User: The target is a putative pre-16S rRNA nuclease from unclassified Candidatus Dadabacteria, and the binder is a 63-residue minibinder.

Target: MRILALDVGTRTIGVAVSDELGITANGVATIKRKDIEYDKSELAKFIDLYAPSEILVGIPYRSDGGVGKRGQEIMKFADILKDAFDLPVIYWDESFSTADAERFLISADVGRKKRKQVIDKMAAVYILAEYLESKRPVK

Starting design: MVKITEEQYEDFSEEFDKFAEEAKKLGEFNDGKVAEFLMKYKKESGLSADEVFALFLLWFANQ

Co-folded model of the target and the binder:
Amino acid sequence: MRILALDVGTRTIGVAVSDELGITANGVATIKRKDIEYDKSELAKFIDLYAPSEILVGIPYRSDGGVGKRGQEIMKFADILKDAFDLPVIYWDESFSTADAERFLISADVGRKKRKQVIDKMAAVYILAEYLESKRPVK
Amino acid sequence: MVKITEEQYEDFSEEFDKFAEEAKKLGEFNDGKVAEFLMKYKKESGLSADEVFALFLLWFANQ
Repeated sequence: MRILALDVGTRTIGVAVSDELGITANGVATIKRKDIEYDKSELAKFIDLYAPSEILVGIPYRSDGGVGKRGQEIMKFADILKDAFDLPVIYWDESFSTADAERFLISADVGRKKRKQVIDKMAAVYILAEYLESKRPVK
Repeated sequence: MVKITEEQYEDFSEEFDKFAEEAKKLGEFNDGKVAEFLMKYKKESGLSADEVFALFLLWFANQ
């Protein structure tokens, strides 16, 4: 059972995938978003390549557990993917802010291109790894 | 806004360097193993996910 995990940003989508046993999380790519049809066509490549059984999407829940405007936009995008690929979508609490991480890297003088590549891909990997750990048997 | 102290970064960097050196020797240095390290470090340090992720990104930027 392979899981495709997405960190859906306003300009980019970070992509990670699990192995077929659902044990390891591996970063795959960062997609530069354009329009919905382009985004779907780019994601379709990974759907075709990895044949995942589920799509995991990170949602920036508020501290009260509610879904803000950004979370709602991500859920709308995820619904489109669910319909387009006929795959279940699982939402996972994104426990950190990529915006805060990017601001920190700017203060550390990290170049713009390097920041975007690292932030989005590793955010997707981290979300997927967290989800996979939650599914492991507890001793 | 995430705030990282110099002491937090020094501790993280030392632990991450040990992990990275060991992982490279075993041929296991990859995104997934890094994520596992970060989750373990978060649990052991008591830091938030935001703080741990920022520490990693700062370490990465300094390489």

How does the design sit?

Advisor: Its second and third helices lie against a largely helical target surface. The second helix meets target K121, M122, V125 and Y126, while the third runs from target F96 past F104 to V110. All structures here are modeled, so every effect on binding is a prediction.

User: What do the binder mutations D50E and A54L do?

Advisor: D50 touches target F96 and hydrogen-bonds to the S97 backbone, close to negatively charged D100. A54 grazes target F104. The pair is predicted to be damaging, so the starting design remains the baseline. No reliable pose emerges. Glutamate may preserve the repulsion, or leucine may crowd the interface.

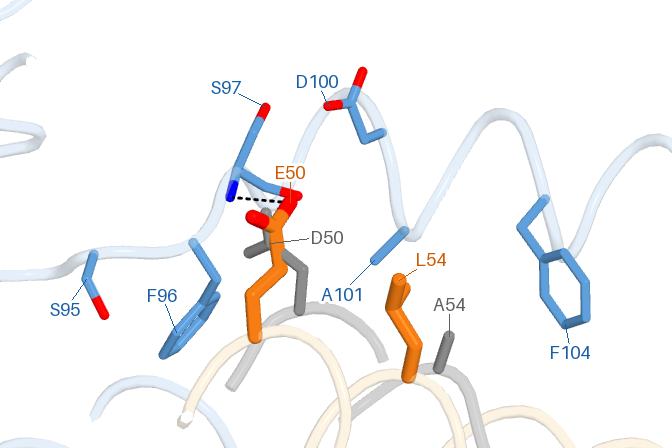
D50E and A54L near target F96, S97, D100 and F104, with old side chains gray, new ones orange and target residues blue. Throughout, dashed lines are the polar contacts of just the one model drawn; the text goes by what most predictions agree on, which may be fewer bonds.

User: What about M39I with D50T?

Advisor: M39 lies against target Y126, A129, E130 and E133, and D50 sits near target D100. This round is predicted to be highly advantageous and becomes the baseline. I39 keeps those contacts except E133, which now forms a salt bridge with binder K43. T50 retains the F96 contact and S97 hydrogen bond without a negative charge, plausibly relieving repulsion, though neither mutation is tested alone. Binder V2 and A35 gain target F104 and V125, respectively, while M1 leaves target R103.

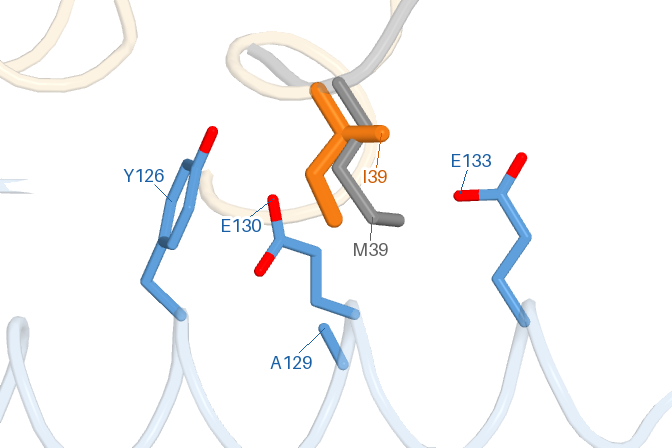
M39I beside target Y126, A129, E130 and E133.

User: And D31E with F53M?

Advisor: D31 forms a salt bridge with target K121 and touches M122 and V125. F53 rests on target F96, M122 and A123. The pair is predicted to be tolerated, with no clear change, so the baseline stays. E31 keeps the bridge and hydrogen-bonds to the target G27 backbone, while M53 trades A123 for Y126. Preserving charge at one site and hydrophobicity at the other probably explains this.

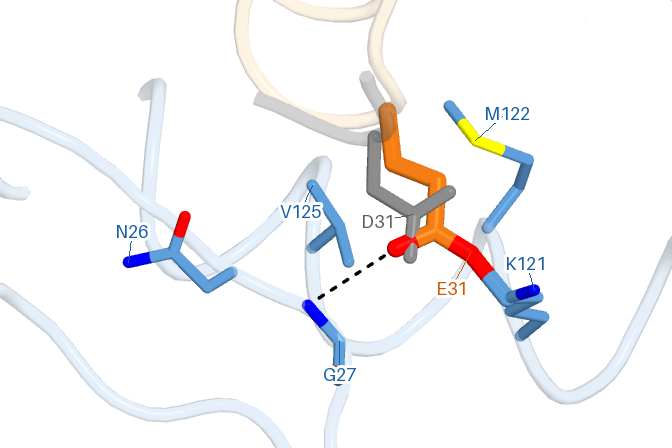
D31E near target G27, K121, M122 and V125.

User: How do D31W, L38V, A49L and F53M fare together?

Advisor: D31 pairs with target K121, L38 touches Y126, A49 meets S95 and F96, and F53 covers F96, M122 and A123. They are predicted to be severely damaging and are dropped. The pose becomes uncertain. Tryptophan cannot supply the salt bridge and leucine may overfill position 49, but the cause is not isolated.

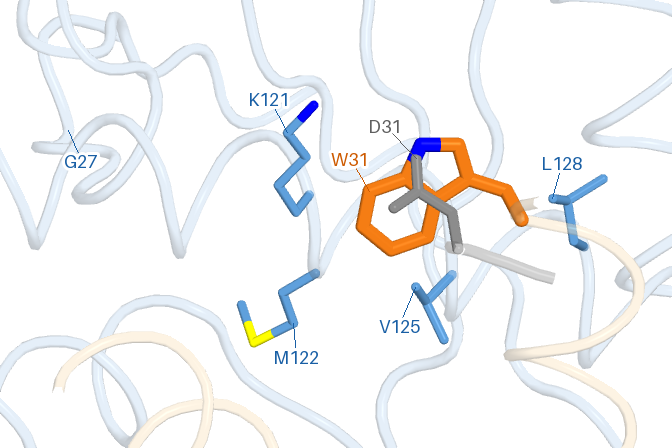
D31W near target K121, M122 and V125.

User: What happens with F53H and F56P?

Advisor: F53 sits on target F96, M122 and A123, while F56 only brushes M122. The prediction is that the pair is very damaging, so the baseline holds. No dependable pose is found. Histidine brings polarity to a hydrophobic patch, and proline, lacking a backbone amide hydrogen, probably disrupts the third helix.

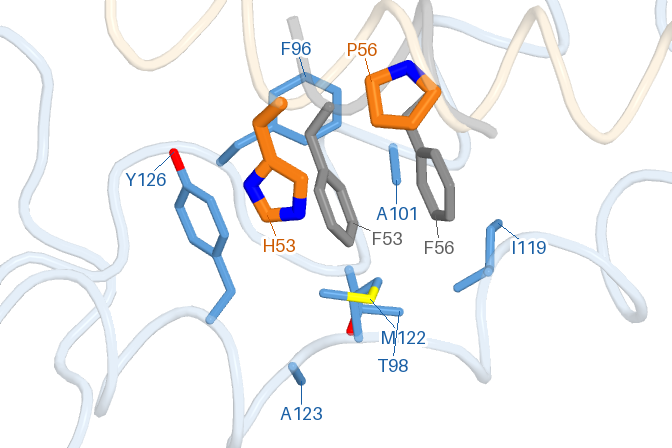
F53H and F56P near target F96, M122 and A123.

User: And D31N with L58Q?

Advisor: D31 offsets the charge of target K121, and L58 lies on F104 and L105. This combination is predicted to be strongly damaging and is set aside. The binder has no convincing placement. Asparagine removes the charge and glutamine makes a greasy contact polar, so either could be responsible.

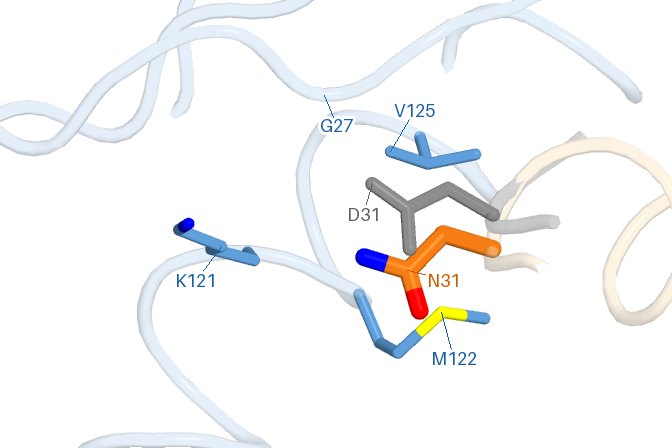
D31N near target K121, M122 and V125.

User: What if D31E comes with F56Y?

Advisor: D31 bridges to target K121, and F56 skims M122. These mutations are predicted to be tolerated, essentially neutral, and the baseline is unchanged. E31 again keeps the bridge and reaches the target G27 backbone, while Y56 settles against M122. The extra contacts bring no evident benefit.

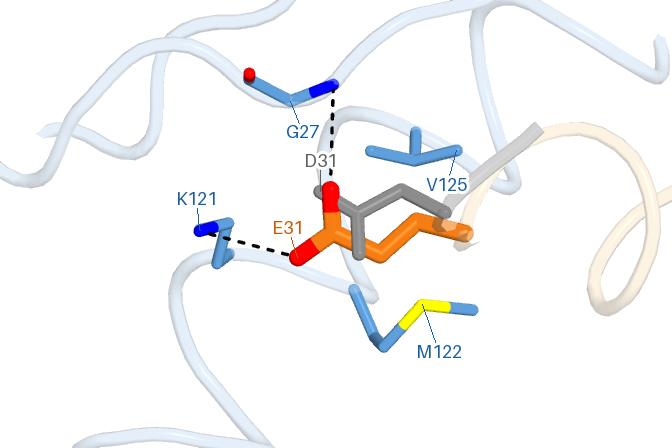
D31E beside target G27, K121, M122 and V125.

User: How about I4S and A49S?

Advisor: I4, in the binder's opening loop, touches target F104, and A49 nestles against S95 and F96. The round is predicted to be heavily damaging and is discarded. The model gives no trustworthy pose. Both mutations put a hydroxyl beside an aromatic ring, probably weakening hydrophobic packing.

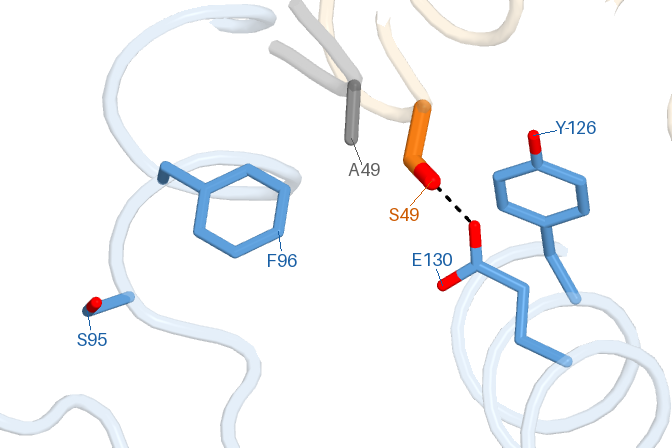
A49S near target S95 and F96.

User: And I4L with I39E?

Advisor: I4 contacts target F104, while I39 meets Y126, A129 and E130. Together they are predicted to be very damaging, leaving the baseline in place. The pose is unresolved. Glutamate near target E130 and E133 could cause repulsion, although the altered shape at position 4 may also matter.

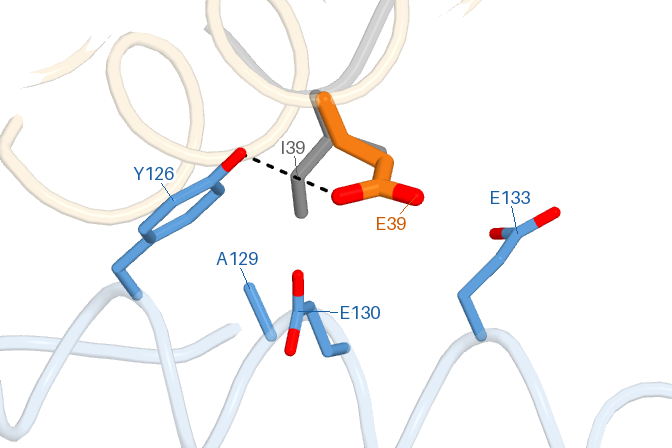
I39E near target Y126, A129, E130 and E133.

User: What do F53Y and A54I do?

Advisor: F53 touches target F96, M122 and A123, and A54 touches A101 in this baseline. The pair is predicted to be damaging and is not kept. Y53 loses A123 but hydrogen-bonds to the target I119 backbone. I54 adds target F104, while binder V2 loses it. Burying a hydroxyl or fitting isoleucine may cost more than the new contacts return.

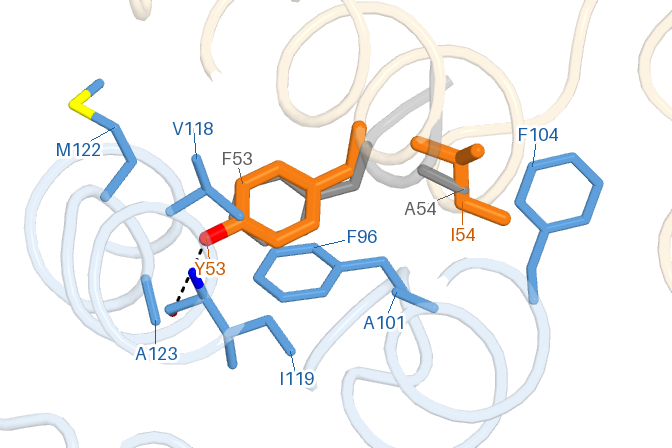
F53Y and A54I among target F96, A101, F104, I119 and M122.

User: What about I39L and K43N?

Advisor: I39 rests against target Y126, A129 and E130, and K43 pairs with E133. The predicted effect is damaging, so the baseline stands. L39 keeps the same partners, but N43 makes no lasting target contact. The lost salt bridge is the likelier explanation.

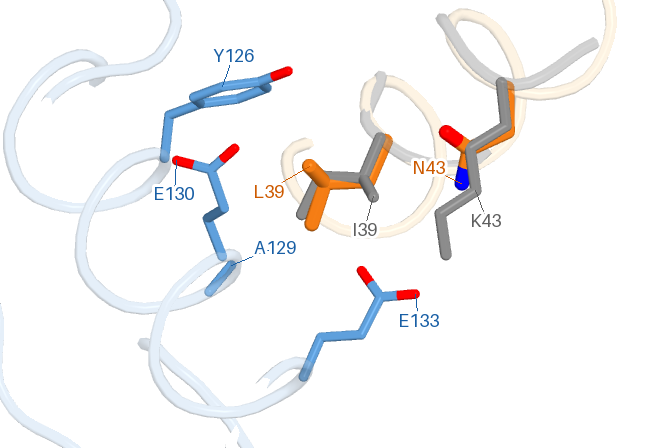
I39L and K43N near target Y126, E130 and E133.

User: And D31E, K42S, S45T and T50S?

Advisor: D31 pairs with target K121, K42 grazes Y126, S45 has no stable contact, and T50 engages F96 and S97. The set is predicted to be damaging and is dropped. E31 and S50 keep those interactions, S42 and T45 have no steady partners, and binder V2 loses target F104. Since D31E is tolerated in other rounds, suspicion falls on its companions, perhaps the loss of threonine's methyl group.

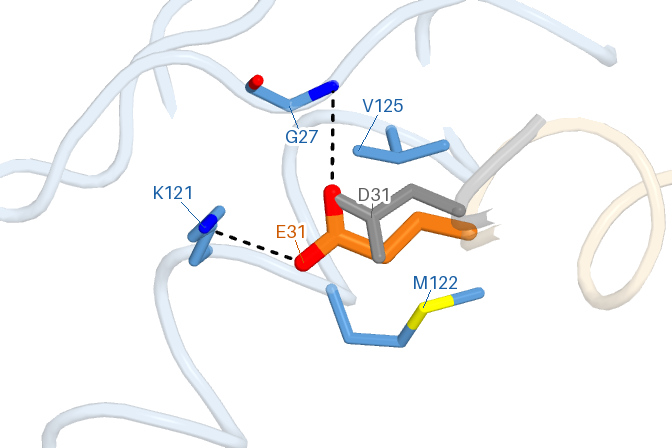
D31E near target G27, K121, M122 and V125.

User: How do D17S and A61F fare?

Advisor: D17, in the first helix, has no stable target contact, and A61 touches target V110. The pair is predicted to be advantageous and becomes the baseline. S17 still has no partner, whereas F61 spreads across target L105, V110, R115 and V118. The ring probably covers hydrophobic surface beyond alanine's reach, though D17S could contribute indirectly.

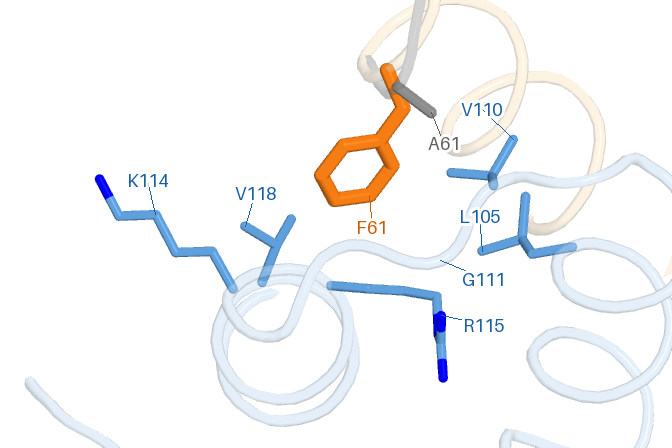
A61F among target L105, V110, R115 and V118.

User: What about L38E, I39Y, F56M and L58M?

Advisor: L38 touches target Y126, I39 meets Y126, A129 and E130, F56 contacts M122, and L58 contacts F104. This round is predicted to be severely damaging, and none of it carries forward. No credible pose results. A charge against Y126 or a bulky ring at position 39 could upset the second helix's fit.

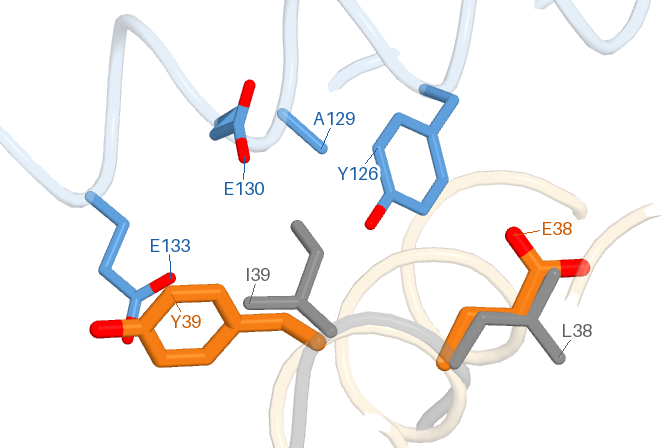
I39Y and L38E, overlaid on the earlier pose, near target Y126, A129 and E130.

User: And F29Y, V34I, L38M and F53M?

Advisor: F29, in a loop, has no regular partner. V34 touches target M122, L38 touches Y126, and F53 covers F96, M122 and A123. The combination is predicted to be advantageous and gives a new baseline. Y29 still lacks a partner, I34 and M38 keep theirs, and M53 meets M122 and Y126. Binder A49 gains target Y126, while F61 loses L105. Hydrophobic repacking may help, but F53M also appears in neutral and damaging rounds and cannot take the credit.

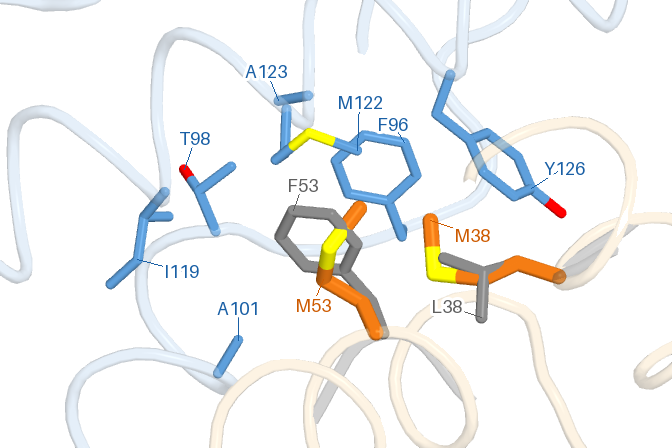
F53M and L38M near target F96, M122 and Y126.

User: What happens with E7R and A54V?

Advisor: E7 has no persistent target contact, and A54 now touches target F104. These mutations are predicted to be advantageous and join the baseline. R7 finds no partner, but V54 contacts target A101 and F104. Binder L58 gains target L105, and F61 gains G111. Valine may fill a space too tight for leucine or isoleucine, although each comes with a different companion mutation.

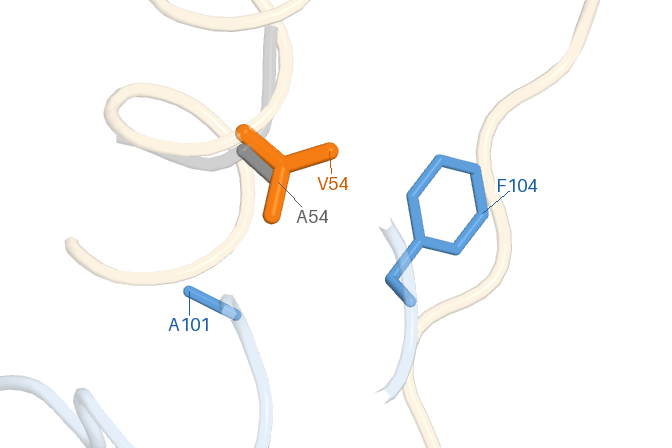
A54V beside target A101 and F104.

User: How about I4V and A35E?

Advisor: I4 leans on target F104, and A35 on V125. The pair is predicted to be highly damaging, so the baseline stays. The pose cannot be placed reliably. Glutamate may force bulk and charge into a snug nonpolar spot, and valine shortens the reach toward F104.

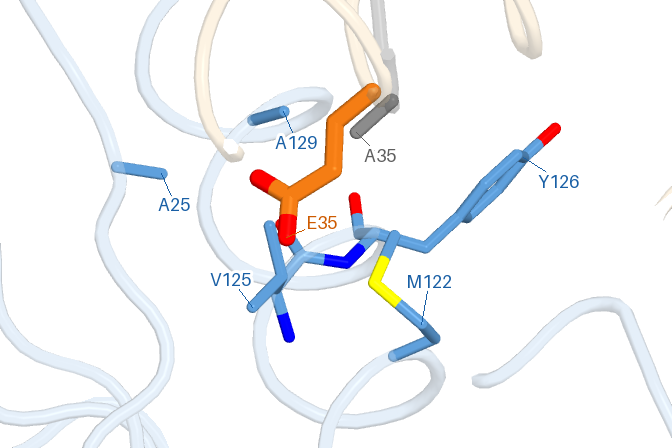
A35E, overlaid on the earlier pose, near target V125, Y126 and A129.

User: And A35V with F60V?

Advisor: A35 touches target V125, and F60 touches V118. They are predicted to be strongly damaging and are not adopted. V35 adds target Y126, but V60 loses steady contact. Binder I39 also loses target E130, and the K43 bridge to target E133 disappears. Extra bulk at 35 may displace the second helix, while valine seems too short at 60.

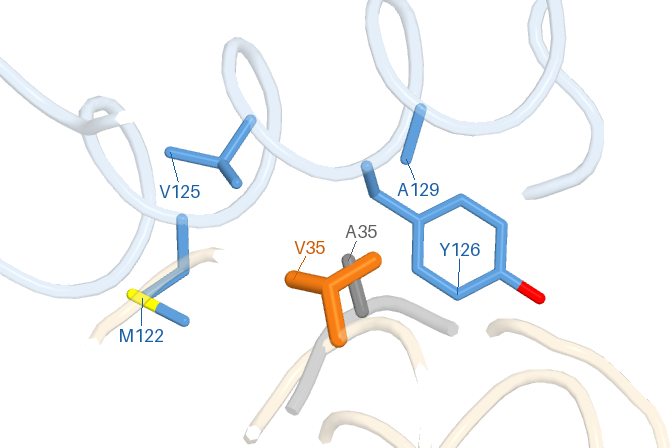
A35V near target V125 and Y126.

User: Which design is best overall, and what does this target want?

Advisor: The best is the baseline reached with E7R and A54V, which also carries D17S, F29Y, V34I, L38M, M39I, D50T, F53M and A61F. It is predicted to be far better than the start, with a confidently modeled interface.

Final design: MVKITERQYEDFSEEFSKFAEEAKKLGEYNDGKIAEFMIKYKKESGLSATEVMVLFLLWFFNQ

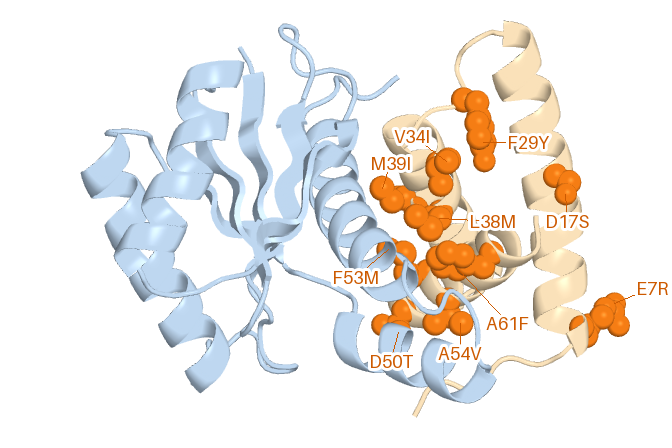
The final complex, with the target pale blue, the binder pale orange and side chains that differ from the start as orange spheres.

The predictions favor a broad hydrophobic face with carefully sized side chains. Binder I34, M38, I39 and M53 cover target F96, M122, Y126 and A129. Binder V2, I4, V54, L57 and L58 cover the region around target F104 and L105, while aromatic F60 and F61 reach target V118. Small alanines suit positions 35 and 49.

Polar positions do best matching their neighbors: an acid at binder 31 for target K121, lysine at 43 for target E133, and neutral threonine at 50, bonding to the target S97 backbone near D100.

Because mutations come in groups, individual preferences remain inferences. The predictions argue against acids at 35, 38, 39 or 50, polar replacements in the hydrophobic face, proline in the third helix, and anything larger than valine at 54.